The target was a bacterial putative N-acetyltransferase, and the binder was a nanobody. Every structure and outcome described here came from computational prediction, and none was measured.

Target sequence: MTARFQDRRGRTVEVRPYRPEDRESLLQMYRTFDPAHRAQGIPPLHPLRLVEWVDLLTREGLNVVAIHAGRVVGHAVLMPERDGAYELAIFVHQDYQGAGIGARLIEAVLQVGRERGVRRVWLTVEPWNTRAIAAYRRAGFRRTAADPWEEVWELTLDAPTDQSCGS

Starting nanobody: EVKLVESGGGLVQPGGSLRLSCAASGSISDLNYVGWYRQTPGKQRDLVADIIIGDKIIYGDSVKGRFTISRDNTKNTVYLQMNSLKPEDTAVYYCYGRKLFRPAYWGQGTQVTVSS

Co-folded model of the target and the binder:
Amino acid sequence: MTARFQDRRGRTVEVRPYRPEDRESLLQMYRTFDPAHRAQGIPPLHPLRLVEWVDLLTREGLNVVAIHAGRVVGHAVLMPERDGAYELAIFVHQDYQGAGIGARLIEAVLQVGRERGVRRVWLTVEPWNTRAIAAYRRAGFRRTAADPWEEVWELTLDAPTDQSCGS
Amino acid sequence: EVKLVESGGGLVQPGGSLRLSCAASGSISDLNYVGWYRQTPGKQRDLVADIIIGDKIIYGDSVKGRFTISRDNTKNTVYLQMNSLKPEDTAVYYCYGRKLFRPAYWGQGTQVTVSS
């Protein structure tokens, strides 16, 4: 589940499952997010809320990180919901955006989800985030709802064709 | 979409008690955060109490030991029990709910006035 690659700027990036020793580096990545890129107040700005949010995600979710030069530069998480679906969220530090890291995080976290028996995944995305939408579409997500501010995209993982069509 | 409606505000004397209720149109068990903020004119909203995913509770320092937050998932309602009220507790109290990766939902607010 660990993958190393060069991003589009030639940086060597490792994508792998989150480990407890990554906690401080993950927090530091979020503390350095550009406030202008915090869509809808996520990640939280307040220091206590940020720590609680990160600790909740890493405790309850399936988490994957992107590492460059020993530091977390991206994070993807699948968070369980009561109906058995999982919500996907992806965050890449602004200095590393536009370089293919997001797509690799999507691939990795969805693979972790498959291994853990995750069947239904959904996410929200702003309609103007065309780069993220393209990456979700390539990963197999389809749009299921939209309004002017927000789209909902969904993916069903690894249903065998005969089971899906066993009518 | 979750709509939040507060009730139970009013005028009360110092030392008194009030119970605020927040009824949700969607399931409150779908929210990762539910709680209460308050605001006095000209100031930012301050955290009063918050419940995070099931059972972790956080109180603002000025209300610890006097206020208790709870929820009833069968009635789809969040409560704030306010005891030993003081004049500085006078504010508009807002119900708040949030999913982890989406914007917060806010109620319209209910006025609490503590005055002798």
């Amino acid at each position: 589940m660990t993958a190393r690659f060069q991003d589009r700027r030639g940086r060597t990036v490792e994508v792998r499952p989150y480990r407890p020793e990554d906690r401080e580096s993950l927090l530091q990545m979020y503390r350095t997010f550009d406030p202008a890129h915090r869509a809808q107040g996520i990640p939280p700005l307040h220091p206590l809320r940020l720590v609680e949010w990160v600790d909740l995600l890493t405790r309850e979710g399936l988490n994957v990180v992107a590492i460059h030069a020993g530091r977390v530069v991206g994070h993807a998480v699948l968070m369980p919901e009561r109906d058995g679906a999982y919500e996907l969220a992806i965050f890449v530090h602004q200095d590393y955006q536009g370089a293919g890291i997001g797509a690799r995080l999507i691939e990795a976290v969805l693979q972790v989800g498959r291994e853990r028996g995750v069947r239904r995944v959904w996410l929200t995305v702003e309609p103007w985030n065309t780069r993220a939408i393209a990456a979700y579409r390539r990963a197999g997500f389809r749009r299921t709802a939209a309004d002017p501010w927000e789209e909902v995209w969904e993916l069903t993982l690894d249903a065998p064709t005969d089971q899906s069509c066993g009518s | 979409e979750v709509k939040l409606v507060e009730s139970g505000g009013g005028l009360v004397q110092p030392g008194g008690s009030l119970r605020l209720s927040c009824a949700a149109s969607g399931s409150i068990s779908d929210l990762n955060y539910v709680g209460w903020y308050r605001q006095t004119p000209g100031k930012q909203r301050d955290l009063v109490a918050d419940i995070i995913i099931g059972d972790k509770i956080i109180y603002g320092d000025s209300v610890k030991g006097r206020f208790t937050i709870s929820r009833d998932n069968t009635k789809n309602t969040v409560y704030l029990q306010m005891n030993s009220l003081k004049p500085e507790d006078t504010a508009v109290y807002y119900c708040y709910g949030r999913k982890l990766f989406r914007p917060a939902y806010w109620g319209q607010g209910t006025q609490v006035t503590v005055s002798s």

The site comprised a loop (target G41 to H46), a helix (including target R49, E52, W53, L56 and L57) and a largely hydrophobic strand surface (target V77, M79, E87, A89 and F91). Numbering is sequential along each chain, with no antibody scheme. All changes were made in the binder, each time to the best design so far, called the parent sequence.

## Candidate 1

S27Y/D30A/Y33R/I52K was evaluated for predicted binding, and the call was unfavorable. No reliable pose emerged. Binder I52 had packed on target E52, and Y33 had grazed target R49 and W53. New positive charges near that arginine may have been repelled.

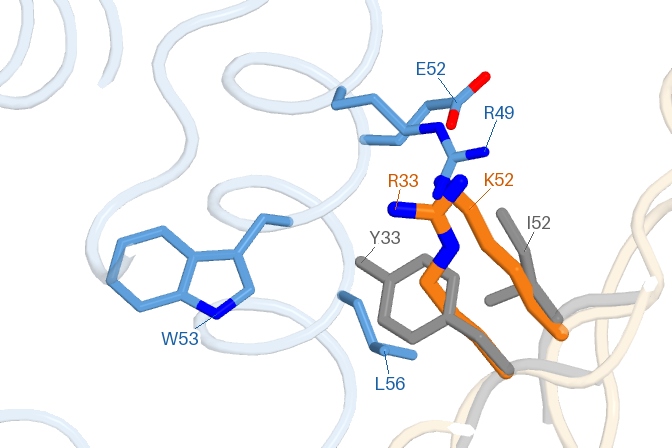
Y33R/I52K overlaid on the parent pose near target R49, E52 and W53, with old side chains gray, new ones orange and target residues blue. Each close-up shows one of several predicted models, with close polar atoms joined by dashes; the text counts only contacts that most of the models share.

## Candidate 2

The predicted affinity of D50L/K56Q/F101H trailed that of the parent sequence. Its placement was uncertain. The changes removed the binder aspartate that paired with target R49 and the CDR3 phenylalanine that packed against target W53, L57 and the strand surface. Either loss could have mattered.

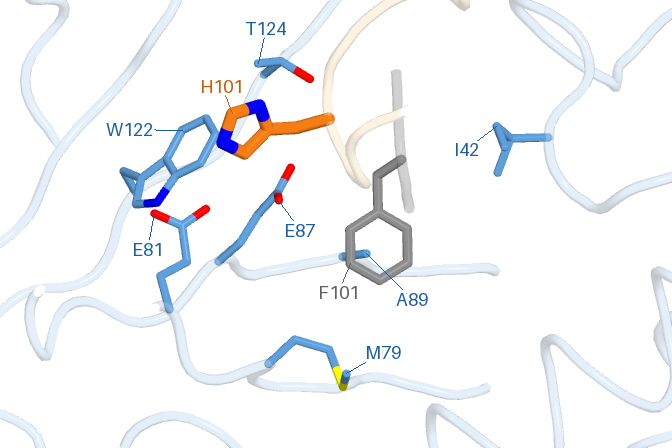
F101H overlaid on the parent pose near target M79, E87 and A89.

## Candidate 3

Against the parent sequence, I58L/R98Q greatly raised predicted affinity and was carried forward. In CDR2, L58 packed on target E52, which isoleucine had only brushed. In CDR3, Q98 hydrogen-bonded to the target G41 backbone, where arginine had made little contact. A shorter, neutral side chain may have suited this loop, although neither change was tested alone.

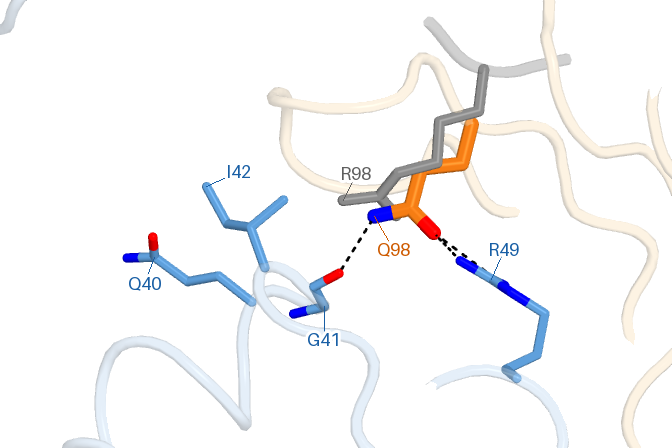
R98Q with target Q40, G41, I42 and R49.

## Candidate 4

Y33F/K56Q/L58M/F101Y gave a large predicted affinity loss. The complex could not be modelled with confidence. Tyrosine added a hydroxyl where binder F101 had met mostly nonpolar surface, a possible burial cost, but the altered Y33 and L58 had also packed on the target helix.

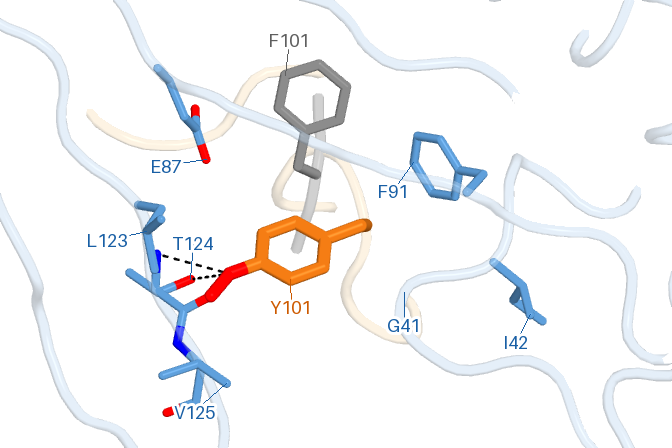
F101Y with target I42, E87 and F91.

## Candidate 5

For K56N/L58N/F101W/R102N, the predicted effect was strongly unfavorable. No dependable pose was found. Tryptophan may have been too bulky for the space binder F101 occupied, while asparagines replaced the leucine against target E52 and the arginine paired with target E150.

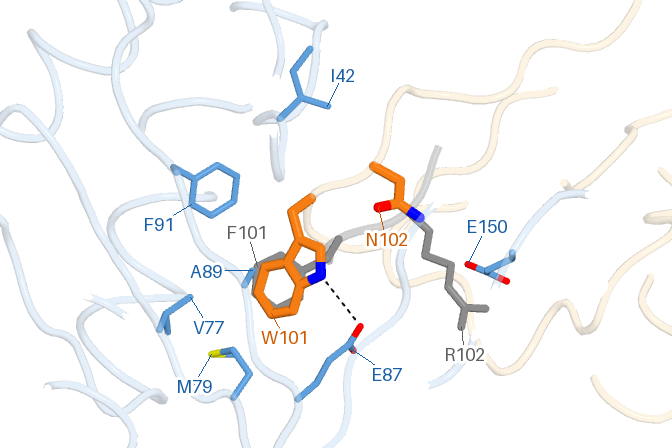
F101W/R102N with target M79, F91 and E150.

## Candidate 6

The modelled affinity of N32Y/V34I/R102G fell below the parent's. Binder Y32 gained packing on target L56, and position 34 still made no steady contact. Glycine gave up the salt bridge to target E150. The pose shifted and binder I52 left target E52, so the cause was not isolated.

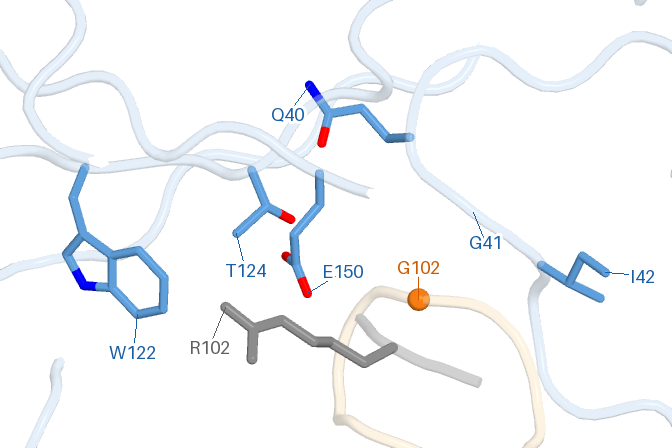
R102G with target G41, I42 and E150.

## Candidate 7

I52A/G54E/K56R kept predicted affinity near baseline and was not retained. Binder A52 packed on target R49 instead of E52, and E54 made no steady contact. R56 formed a salt bridge with target E52 and a backbone hydrogen bond with R49, but nearness to that arginine's positive charge may have offset these gains.

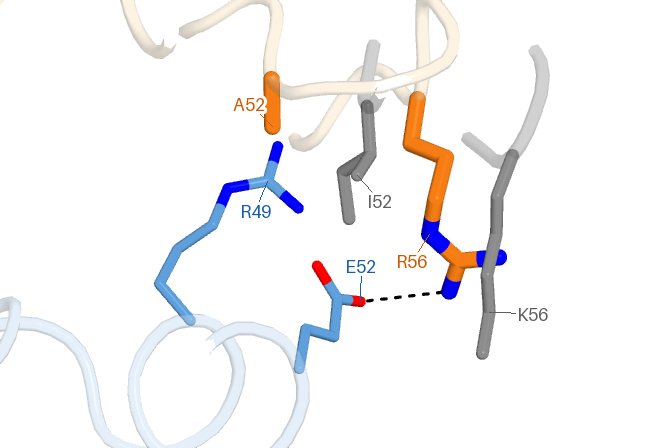
K56R/I52A with target R49 and E52.

## Candidate 8

D50N/K56I/F101V produced a large loss in predicted affinity. Its pose was unresolved. Asparagine lacked the charge with which binder D50 had paired with target R49, and valine was probably too small to span the surface F101 had covered.

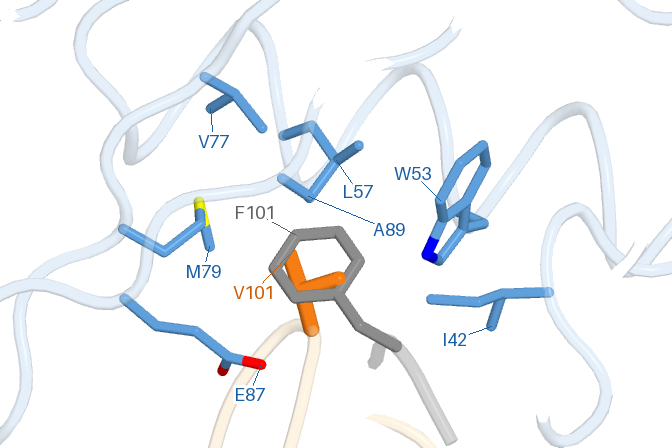
F101V with target W53, L57, V77 and M79.

## Candidate 9

Y33L/I52V/Y96R was predicted to be strongly unfavorable. Binder Y96 had hydrogen-bonded to target R49, and arginine put a like charge there instead, probably a repulsive one. L33 lost the tyrosine's packing on target R49 and W53. The pose shifted, V52 moved onto target L56, and Q98 lost its hydrogen bond.

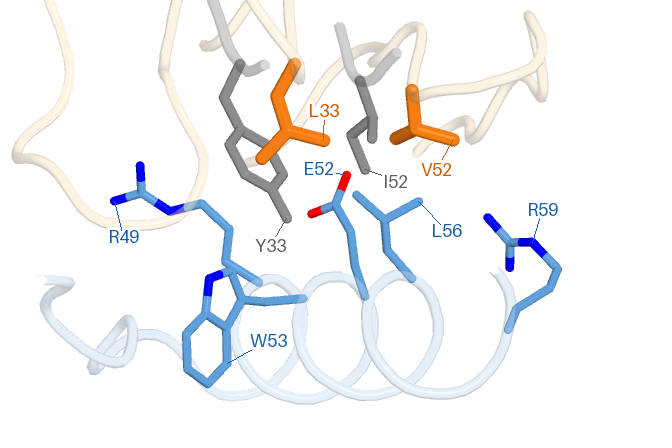
Y33L/I52V with target R49, E52, W53 and L56.

## Candidate 10

The predicted affinity of L31F/I52A/A104P exceeded the parent's, and this candidate became the parent sequence. Binder A52 again traded target E52 for R49, while F31 made no steady contact and P104 grazed target L45. Elsewhere, binder Y33 gained packing on target P44 and L58 on H46. Alanine may have allowed a closer approach, and proline may have stiffened CDR3.

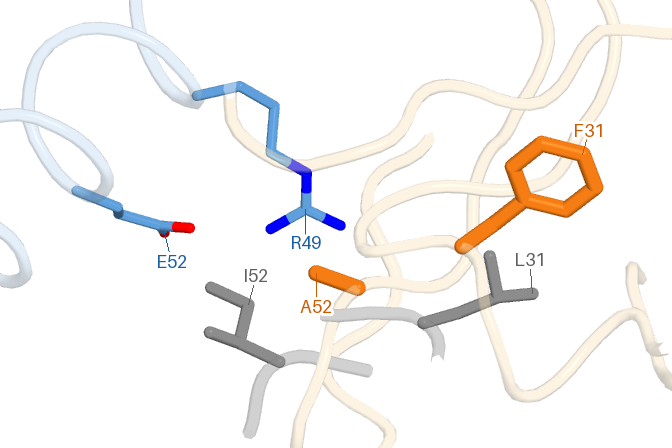
I52A/L31F with target R49 and E52.

## Candidate 11

Relative to the new parent, L58Y/L100N/F101M sharply lowered predicted affinity. Binder Y58 hydrogen-bonded to target E52 but lost the leucine's packing on H46 and L48. N100 gave up target L57 and hydrogen-bonded to E81 and E87. M101 kept the phenylalanine's packing partners but not its backbone bond to target I42. New polar contacts apparently did not compensate for these losses.

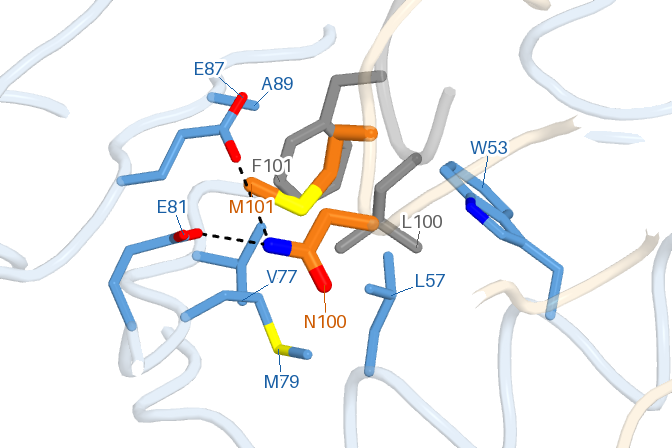
F101M/L100N with target W53, M79, E81 and E87.

## Candidate 12

I51Y/L58I/L100I brought a predicted affinity loss. Binder position 51 still only skimmed target R49. I58 kept target L48 but lost H46 and R49, and I100 moved from target M79 toward W53 and L56. Since both swaps preserved size and hydrophobicity, branching near the backbone may have fitted less well.

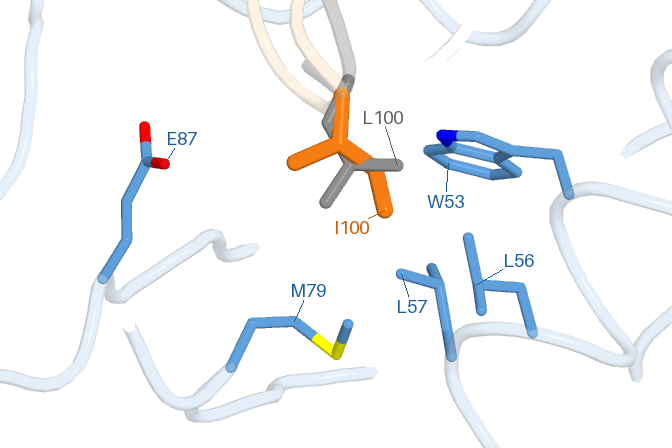
L100I with target W53, L56, L57 and M79.

## Candidate 13

The prediction for I51R/L58A/L100V/P103A was strongly unfavorable. Binder A58 lost the packing on target H46, L48 and R49, A103 lost target I42, and R51 made no steady contact. V100 added packing on target W53 and L56 in a shifted pose. Shortening the side chains at 58 and 103 plausibly weakened support around the target loop.

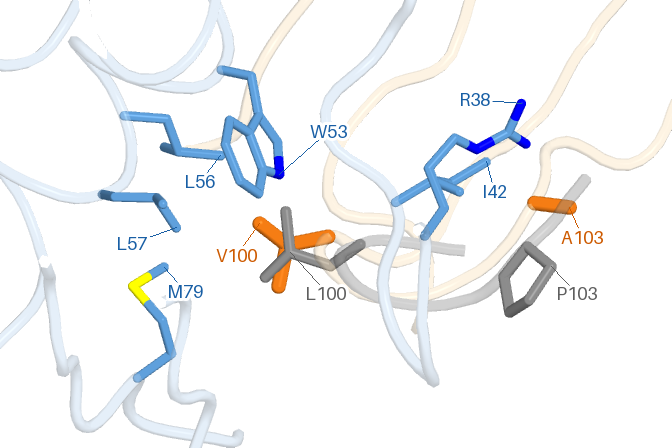
L100V/P103A with target I42, W53, L56 and M79.

## Candidate 14

The computed affinity of Y33F/Q98K/K99R trailed the parent's by a wide margin. Binder F33 kept the tyrosine's packing and added target W53, K98 gained a hydrogen bond to the target I42 backbone, and R99 made no steady contact. Although A52 left target R49, the contacts did not explain so large a drop.

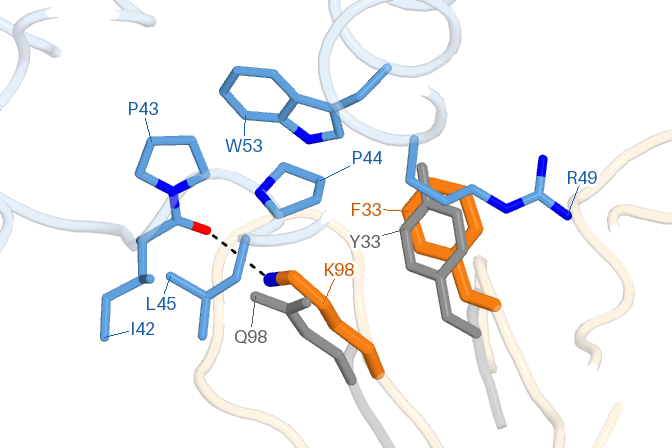
Y33F/Q98K with target I42, P44, R49 and W53.

## Candidate 15

N32Y/I53G/K56R/R102G raised predicted affinity above baseline and became the parent sequence. Binder Y32 gained packing on target L56, and R56 added a salt bridge to target E52 despite lying near R49. G53 made no steady contact, and G102 gave up the salt bridge to target E150. N32Y and R102G had also appeared in the unfavorable candidate 6, so their value probably depended on the surrounding sequence.

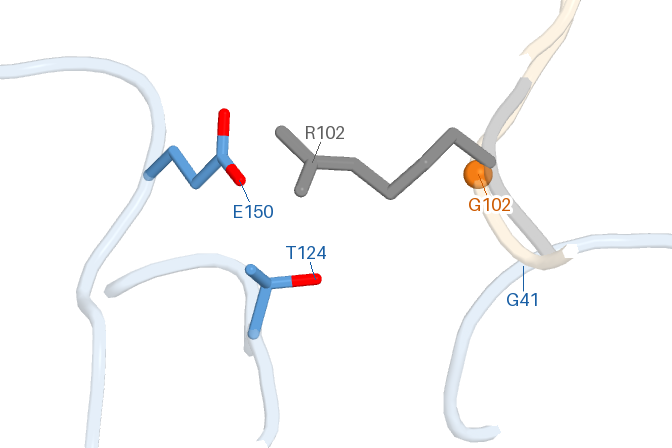
R102G with target G41, T124 and E150.

## Candidate 16

Y33M/R56S/L100W/F101H yielded a loss in modelled affinity. Binder M33 lost target P44, and S56 replaced the salt bridge to target E52 with hydrogen bonds. In a shifted pose, W100 took over much of the surface F101 had covered, while H101 retained only target E87 and A89. Tryptophan appeared to be an incomplete substitute.

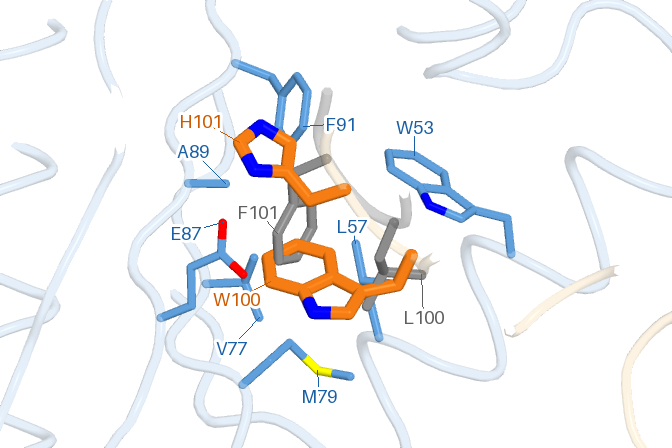
F101H/L100W with target W53, V77, M79, E87 and A89.

## Candidate 17

D50L/R56Q/L58A/F101H was strongly unfavorable for predicted binding. No trustworthy pose was obtained. The changes removed the charges paired with target R49 and E52, the leucine against target H46 and L48, and the phenylalanine on the strand surface, leaving no single cause identifiable.

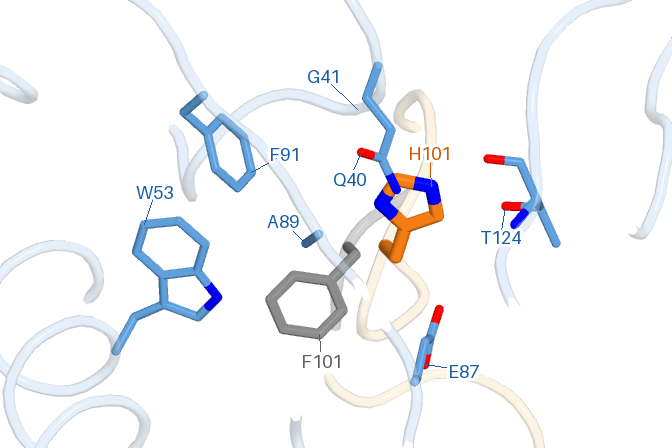
F101H overlaid on the parent pose near target W53, E87, A89 and F91.

## Candidate 18

The predicted affinity of D50S/P104L was below the parent's. Binder S50 hydrogen-bonded to target R49 in place of the salt bridge, and L104 kept the proline's packing on target I42 while adding L45. Loss of the charge pair, or of proline's rigidity, may have outweighed the added packing.

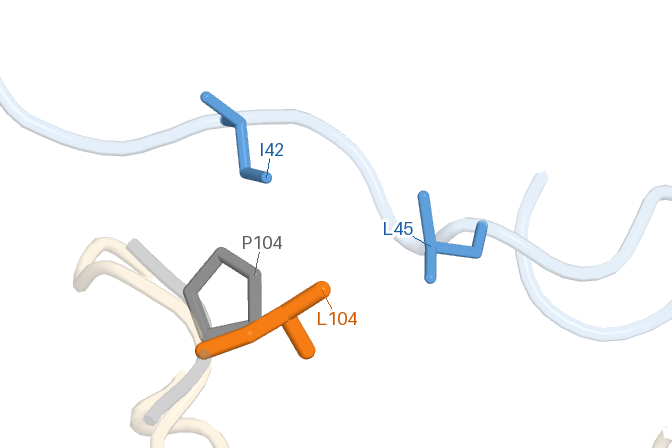
P104L with target I42 and L45.

## Final design and target preferences

Candidate 15 was the best design overall, with a confidently modelled interface and predicted binding far better than at the start. It carried L31F/N32Y/I52A/I53G/K56R/I58L/R98Q/R102G/A104P.

Final nanobody: EVKLVESGGGLVQPGGSLRLSCAASGSISDFYYVGWYRQTPGKQRDLVADIAGGDRILYGDSVKGRFTISRDNTKNTVYLQMNSLKPEDTAVYYCYGQKLFGPPYWGQGTQVTVSS

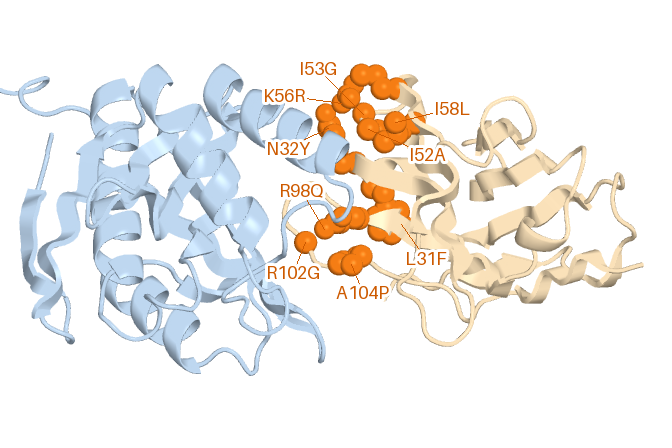
The final complex, with the target pale blue, the binder pale orange and side chains differing from the start as orange spheres.

Because changes always came in groups, the preferences were inferred. The predictions favored phenylalanine at binder position 101, against target W53, L57 and the strand surface, with leucine at 100 on target M79. Around target R49, they favored an acid at binder 50, tyrosine at 33, alanine at 52 and leucine at 58, which also reached target H46 and L48. Binder R56 paired with target E52, and Y32 covered target L56. Along the target loop, neutral Q98 bonded to the backbone and P104 packed on I42, with framework Y37, L47 and W106 covering target L45 and H46.

The predictions disfavored every candidate that replaced binder F101, D50, L58 or L100, or introduced a positive charge at 33, 52 or 96 near target R49. The salt bridge to target E150 appeared dispensable, and added polar contacts did not reliably compensate for lost hydrophobic fit.